Side-chain swaps in a nanobody against a HicB-like antitoxin

The target is a bacterial protein containing a HicB-like antitoxin domain.

Target sequence: MHNEFTAIVERDGKWFIAHCPEVPGANGQGKTKAECLKSLGAAIQLILDDRRDDALRGLPAGAKRELVAIG

Starting nanobody, numbered sequentially rather than by an antibody scheme: QVQLVESGGGLVQAGGSLRLSCAASGRTFSDYTMAWFRRAPGKEREFVAAINWSGRSTYYTDSVKGRFTISRDHAKNTVSLQMNSLRPEDTAVYYCAANGGRGLSIRFVDSWGQGTRVTVSA

Folding the sequences together gives this model.
Amino acid sequence: MHNEFTAIVERDGKWFIAHCPEVPGANGQGKTKAECLKSLGAAIQLILDDRRDDALRGLPAGAKRELVAIG
Amino acid sequence: QVQLVESGGGLVQAGGSLRLSCAASGRTFSDYTMAWFRRAPGKEREFVAAINWSGRSTYYTDSVKGRFTISRDHAKNTVSLQMNSLRPEDTAVYYCAANGGRGLSIRFVDSWGQGTRVTVSA
């Protein structure tokens, strides 16, 4: 599925915490499972946006950026 | 290790505005996802807002969307939180946080500031 990522959810006291194995560094938290997953989704988005910016640095002259949808 | 110092807290009437600032020193500021958390008296710290290291993407907890704006300035090594339309329930100590893992979980925060107090009177 396009835009779906794996969440590994655990309890940490009163909090739900989560991380995404596909996106190293992505983690989230919440007082409910739903809030935690929303937090993790935001973390994933923040990281992927940074990755895109990094990948576009230093492109050679004549290189073109195109977008490909998957799923 | 990054060191964080918050400023800009104070007493404000409901409906008013405050701008919080967080000055970073030490390691490169651009290596971190930066966030604001807050703690009301007798409660746990809760997430308020985050901005990624590039500054292009932000995320807000639902209760502050449309009222608060997070921003960062790489030249000054600062992150700011503009708080508009303040409500008494926004009363809290506000903490600046840095996360080198670029996540949003309090569990993985690398560095915390000392906090700046915001009091919103009715």
């Amino acid at each position: 599925m396009h835009n779906e990522f794996t969440a590994i959810v655990e309890r940490d006291g009163k909090w739900f915490i989560a991380h995404c194995p596909e996106v190293p560094g992505a983690n989230g938290q919440g007082k409910t499972k739903a809030e935690c997953l929303k937090s993790l989704g935001a973390a994933i988005q923040l990281i992927l946006d940074d990755r895109r910016d990094d990948a576009l640095r230093g492109l050679p002259a004549g290189a073109k950026r195109e977008l490909v949808a998957i799923g | 290790q990054v060191q964080l110092v918050e400023s800009g807290g104070g007493l404000v009437q409901a409906g008013g505005s405050l701008r919080l600032s967080c000055a970073a020193s030490g390691r490169t500021f651009s290596d971190y996802t930066m966030a604001w958390f807050r703690r009301a008296p007798g409660k746990e710290r809760e997430f308020v807002a985050a901005i990624n290291w590039s500054g292009r993407s932000t995320y807000y907890t639902d209760s502050v969307k449309g009222r608060f704006t997070i921003s960062r300035d790489h030249a000054k090594n600062t992150v700011s939180l503009q708080m508009n339309s303040l409500r008494p329930e926004d009363t809290a100590v506000y903490y600046c946080a840095a996360n080198g893992g670029r996540g949003l979980s309090i569990r993985f925060v690398d560095s915390w500031g000392q906090g700046t107090r915001v009091t919103v009177s009715a």

Every structure and binding effect described here is a computed prediction, not a measurement.

The first mutant, N99→F in the nanobody's CDR3 loop, is a poorer predicted binder than the starting sequence. N99 has no steady contact with the target, yet with phenylalanine there the nanobody cannot be placed with confidence. Contacts do not explain this, though the large ring may disturb the loop's shape. The starting sequence remains the working design, the one on which new swaps are made and against which they are judged.

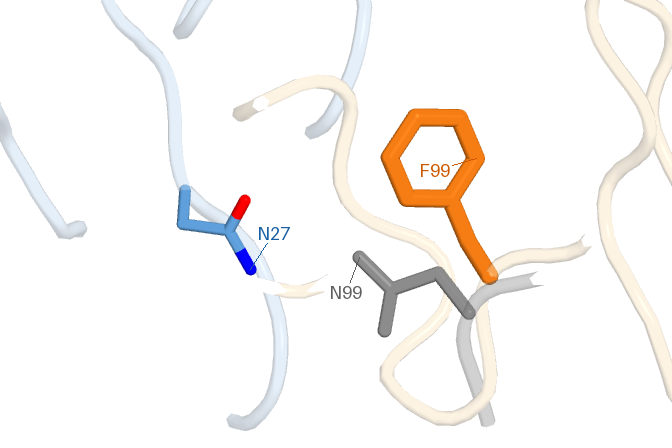
N99→F near target N27, with the old side chain in gray, the new one in orange and the target residue in blue. Dashes in these pictures mark polar contacts in a single prediction; the text follows the consensus of the predictions, so the two can differ.

L104→P, also in CDR3, gives a poorer predicted binder. The leucine lies against A42, A43 and L46 on a target helix, while its backbone hydrogen-bonds to N27 on a target strand. The mutant has no reliable modelled position. Proline lacks both leucine's reach and a backbone NH, so it probably serves neither role well.

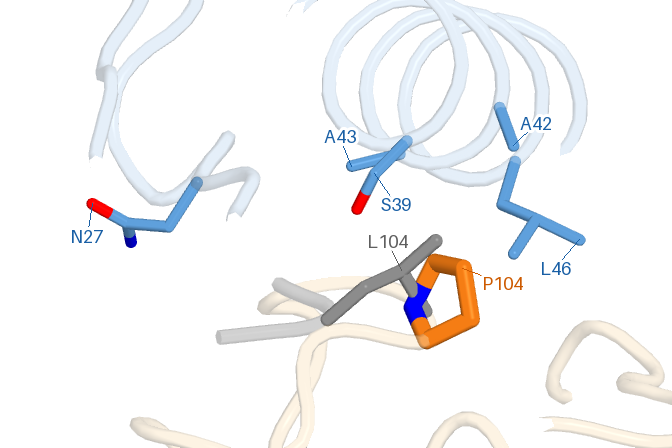
L104→P beside target N27, S39, A42, A43 and L46.

In CDR2, N52→D makes the nanobody a poorer predicted binder. N52 nestles against target L46 and D50, hydrogen-bonding to the backbone of the first and to the second. With aspartate, the modelled complex becomes uncertain. The shape is nearly the same, but a hydrogen-bond donor has turned into a negative charge, which target D50 would be expected to repel.

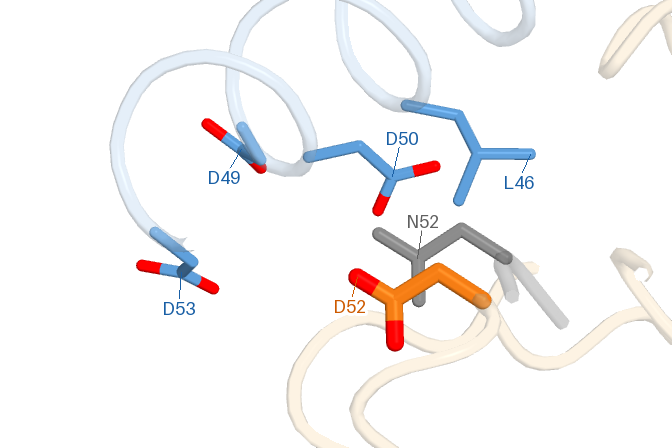
N52→D with target L46, D49, D50 and D53.

The CDR2 swap T58→S leaves predicted binding about the same. Threonine and serine both only graze target L46, so the missing methyl group seems to matter little. Nearby, binder W53 loses a hydrogen bond to target D50 and binder R56 no longer rests against target D53, at no evident cost. The working design keeps T58.

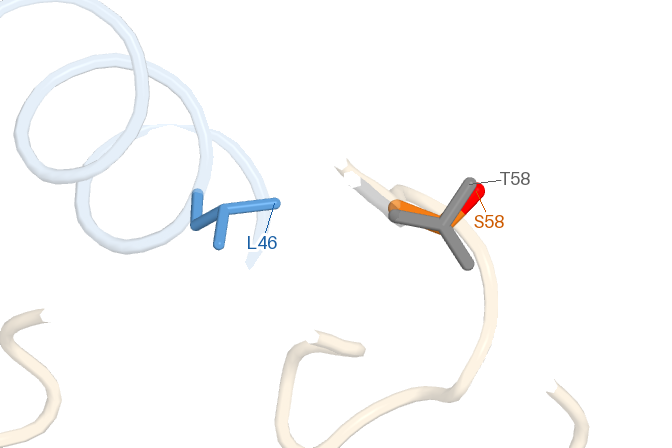
T58→S next to target L46.

With S54→R in CDR2, the nanobody is a better predicted binder. Serine hydrogen-bonds to target D50 and D53. Arginine gives up those side-chain bonds but keeps the backbone bond to D50, lies along target D50 and R57, and forms a salt bridge with target D54. A long, positive side chain plausibly suits this acidic stretch of helix well enough to outweigh the like charge of R57. The swap joins the working design.

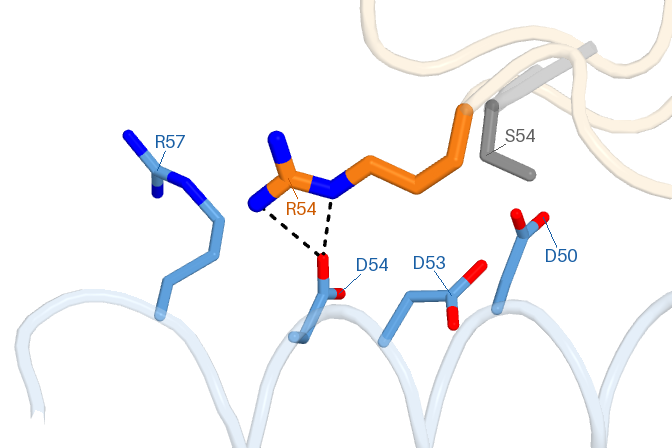
S54→R among target D50, D53, D54 and R57.

Combining N52→D with Y59→F, both in CDR2, produces a far poorer predicted binder. In the working design, N52 hydrogen-bonds to target L46 and D50, and Y59 leans on target A42. The double mutant cannot be positioned reliably. Aspartate at 52 is a likely contributor, since it was unfavorable alone, but the effect of removing the tyrosine hydroxyl cannot be separated from it.

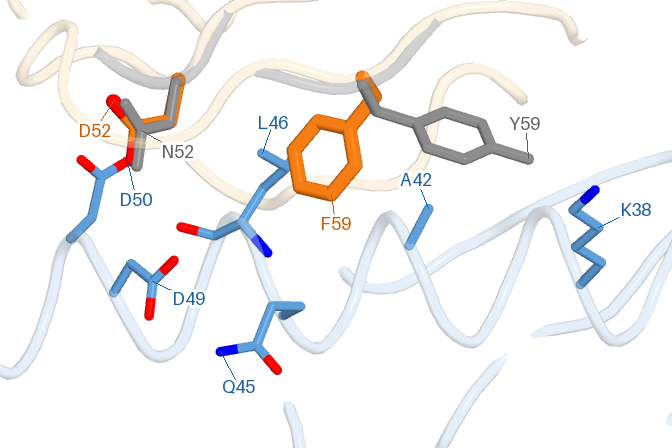
N52→D and Y59→F laid onto the earlier design's pose, with target K38, A42, Q45, L46, D49 and D50.

N52→Y on its own is a far poorer predicted binder too, and its placement on the target is uncertain. Tyrosine is neutral, so charge cannot be the only concern at this position. The likelier reading is that asparagine's small amide fits the space by target L46 and D50 and offers hydrogen bonds at a distance that a bulky ring cannot match.

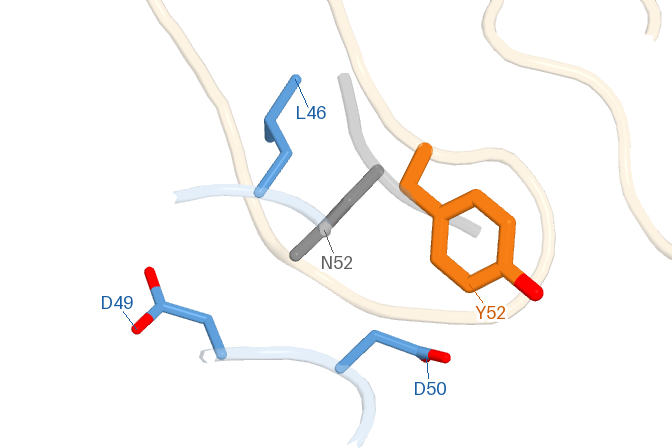
N52→Y beside target L46, D49 and D50.

The CDR3 pair N99→Y and S105→G yields a far poorer predicted binder. Before the swaps, N99 just brushes target N27, while S105 sits against target N27 and G28 and hydrogen-bonds to Q29. Afterwards there is no trustworthy complex to inspect. A ring at 99 recalls the earlier phenylalanine, and glycine could loosen the loop, but neither swap can be singled out.

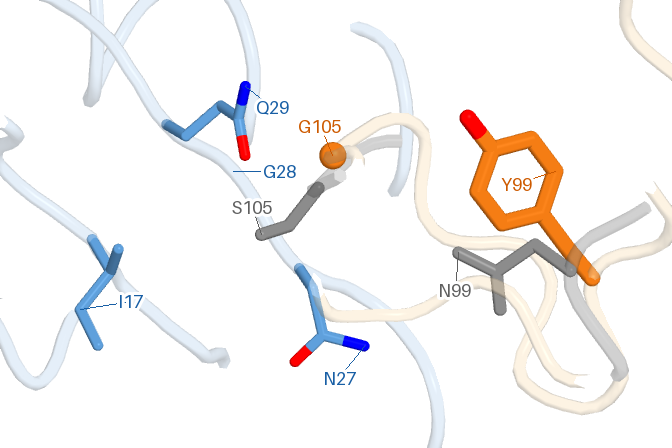
S105→G and N99→Y with target I17, N27, G28 and Q29.

G103→N turns the working design into a far poorer predicted binder. This CDR3 glycine pairs its backbone with that of target G25 through a hydrogen bond, and the mutant settles into no dependable arrangement. Glycine can fit tight spaces and adopt backbone angles that other residues resist, so an added side chain may crowd the target or bend the loop away.

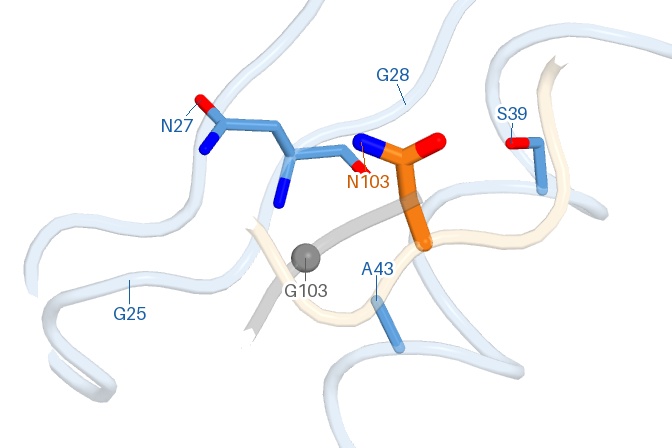
G103→N near target G25, N27, G28, S39 and A43.

A mutant carrying S57→V in CDR2 and S105→Q in CDR3 is a far poorer predicted binder. The serines hydrogen-bond to target D49 and Q29, respectively, and the new complex is too uncertain to show what replaces those bonds. Valine has no hydroxyl to offer D49, and glutamine may be too long to lie against the target strand. Either or both could be responsible.

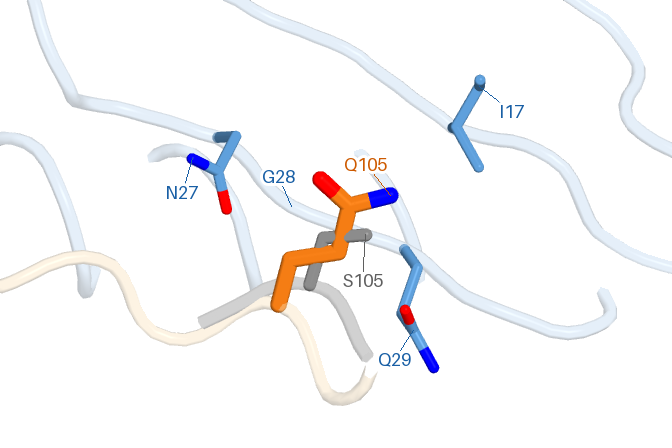
S105→Q beside target I17, N27, G28 and Q29.

N52→H together with R54→N also makes a far poorer predicted binder, with no clear placement on the target. These CDR2 swaps remove the amide that bonds to target L46 and D50 and the positive charge that pairs with target D54. Both losses are plausible causes, and their shares are unknown.

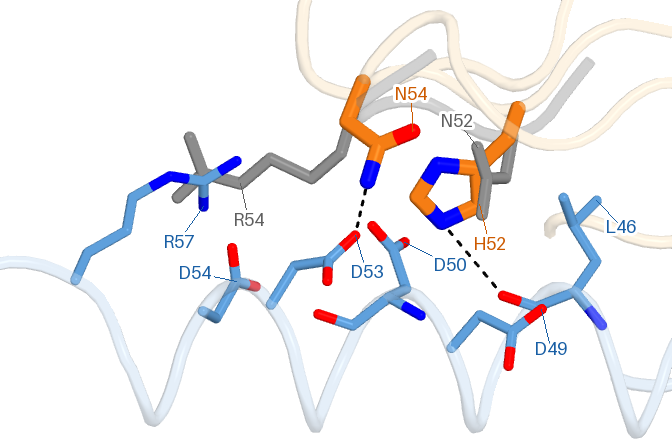
N52→H and R54→N with target L46, D49, D50, D53, D54 and R57.

S105→A gives a better predicted binder. Alanine loses serine's hydrogen bond to target Q29, but keeps the backbone bond to N27 and fits against N27, G28 and Q29. The hydroxyl is evidently dispensable. A methyl group may sit more comfortably on this strand, without the cost of stripping water from a polar group. The working design now carries R54 and A105.

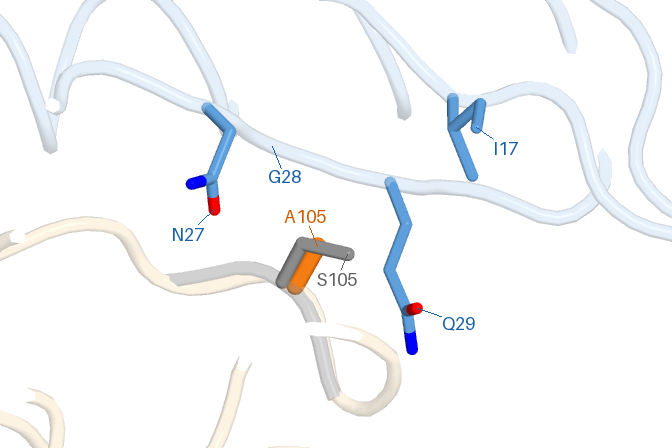
S105→A beside target I17, N27, G28 and Q29.

Back in CDR2, R56→L is a poorer predicted binder. Arginine both touches target D53 and forms a salt bridge with it, whereas leucine keeps only the touch. A salt bridge appears elsewhere, between binder E44 and target K14, but apparently does not compensate. The result suggests that charge matters at 56, and the arginine stays.

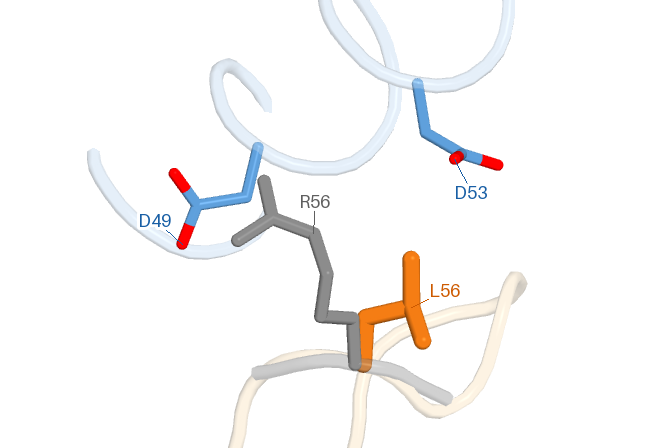
R56→L near target D49 and D53.

The CDR3 swap N99→L results in a poorer predicted binder. Neither residue makes steady contact with the target, and the visible difference lies elsewhere, where binder R54 stops resting on target D53. The contacts offer little explanation. As with the aromatic replacements, the cost may arise in how the nanobody supports its own loop.

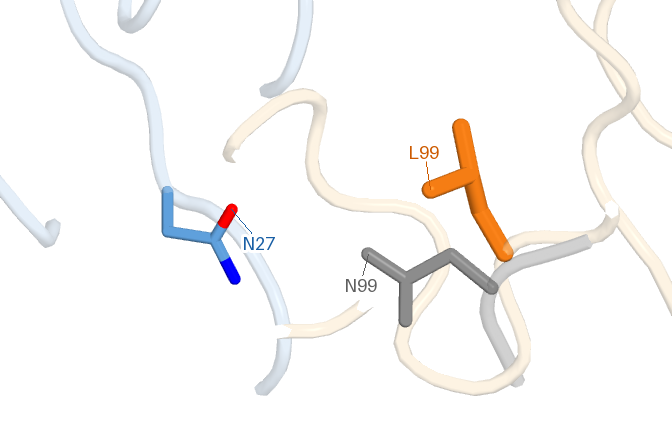
N99→L with target N27.

After W53→R in CDR2, the nanobody is a better predicted binder. Tryptophan lies against target D50 and D54 but has no charge to pair with theirs. Arginine keeps the backbone hydrogen bond and close contact with D50 and adds a salt bridge to D54. Binder R102 loses its salt bridge to D50, so the gain suggests that this acidic patch is well served from CDR2. R53 is carried forward with R54 and A105.

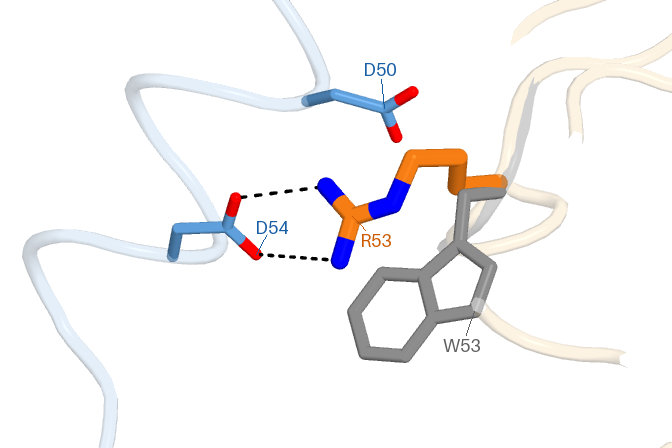
W53→R beside target D50 and D54.

L104→P, now made in this updated working design, is a far poorer predicted binder. Proline touches target S39 in place of A42 and A43, and leucine's backbone bonds to target N27 disappear. Its neighbors suffer too, as binder G103 loses its backbone bond to target G25 and binder A105 its bond to N27. A salt bridge from binder E44 to target K14 and a contact from binder R107 to target I17 appear, but do not make up the difference. Proline seems to pull this whole stretch of CDR3 out of its pairing with the target.

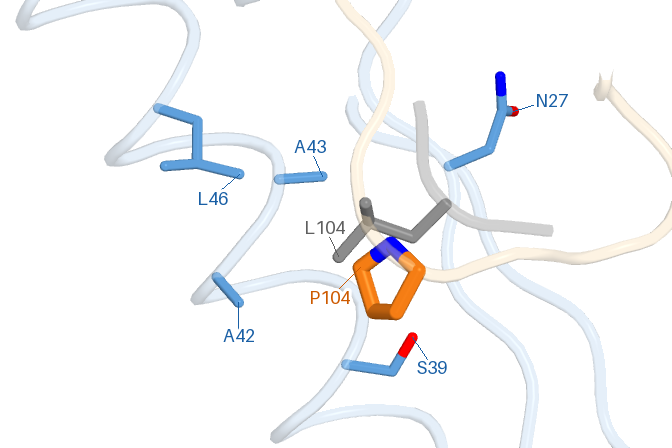
L104→P among target N27, S39, A42, A43 and L46.

Pairing Y59→V in CDR2 with R102→G in CDR3 produces a better predicted binder. Tyrosine rests on target K38 and A42, while valine meets A42 and L46, a nonpolar patch suited to a compact hydrophobic side chain. R102, already without its salt bridge, lies against target I47, and glycine only skims G25, A43 and I47. The gain could come from valine's fit, from extra freedom in CDR3, or from both, since neither swap is tested alone. Both are kept.

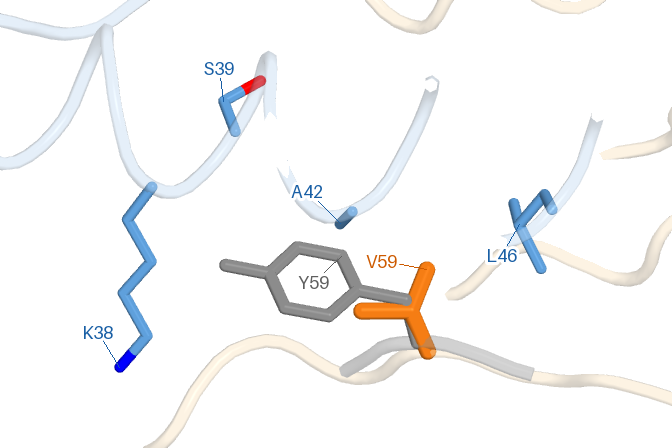
Y59→V with target K38, S39, A42 and L46.

The best design of the series therefore carries W53→R, S54→R, Y59→V, R102→G and S105→A. It is a far better predicted binder than the start, and its interface is modelled with confidence.

Final sequence: QVQLVESGGGLVQAGGSLRLSCAASGRTFSDYTMAWFRRAPGKEREFVAAINRRGRSTVYTDSVKGRFTISRDHAKNTVSLQMNSLRPEDTAVYYCAANGGGGLAIRFVDSWGQGTRVTVSA

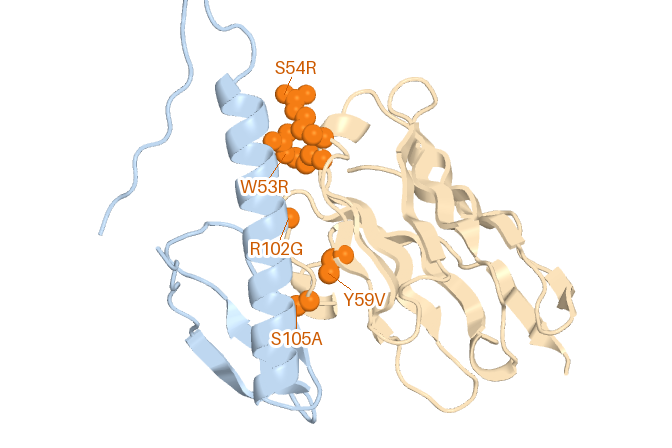
The whole final complex, with the target in pale blue, the binder in pale orange and the side chains that differ from the start as orange spheres.

Along the target's acidic helix, the predictions favor positive charge and well-placed hydrogen bonds from CDR2. Binder R53, R54 and R56 form salt bridges across target D50, D53 and D54, and binder S57 hydrogen-bonds to D49. Position 52 does best as asparagine, with aspartate and tyrosine each unfavorable alone. Where the helix turns nonpolar, at target A42 and L46, valine fits at binder position 59, although its benefit is seen only alongside G102.

Along target G25 to Q29, the predictions favor a CDR3 backbone free to hydrogen-bond from position 103 through 106. That means glycine at 103, leucine at 104 to reach target A42 and A43, and a small side chain at 105, where alanine outranks serine. Binder I106 and F108 cover target Q29 and N27. Further salt bridges join binder E44, D62 and R107 to target K31, K38 and D12, respectively, though no swap tests them.

The changes to avoid, on these predictions, are negative charge or bulk at binder position 52, loss of the positive charge at 56, a side chain such as asparagine at 103, and proline at 104. Larger hydrophobic residues at 99 are also disfavored, even though that position hardly meets the target.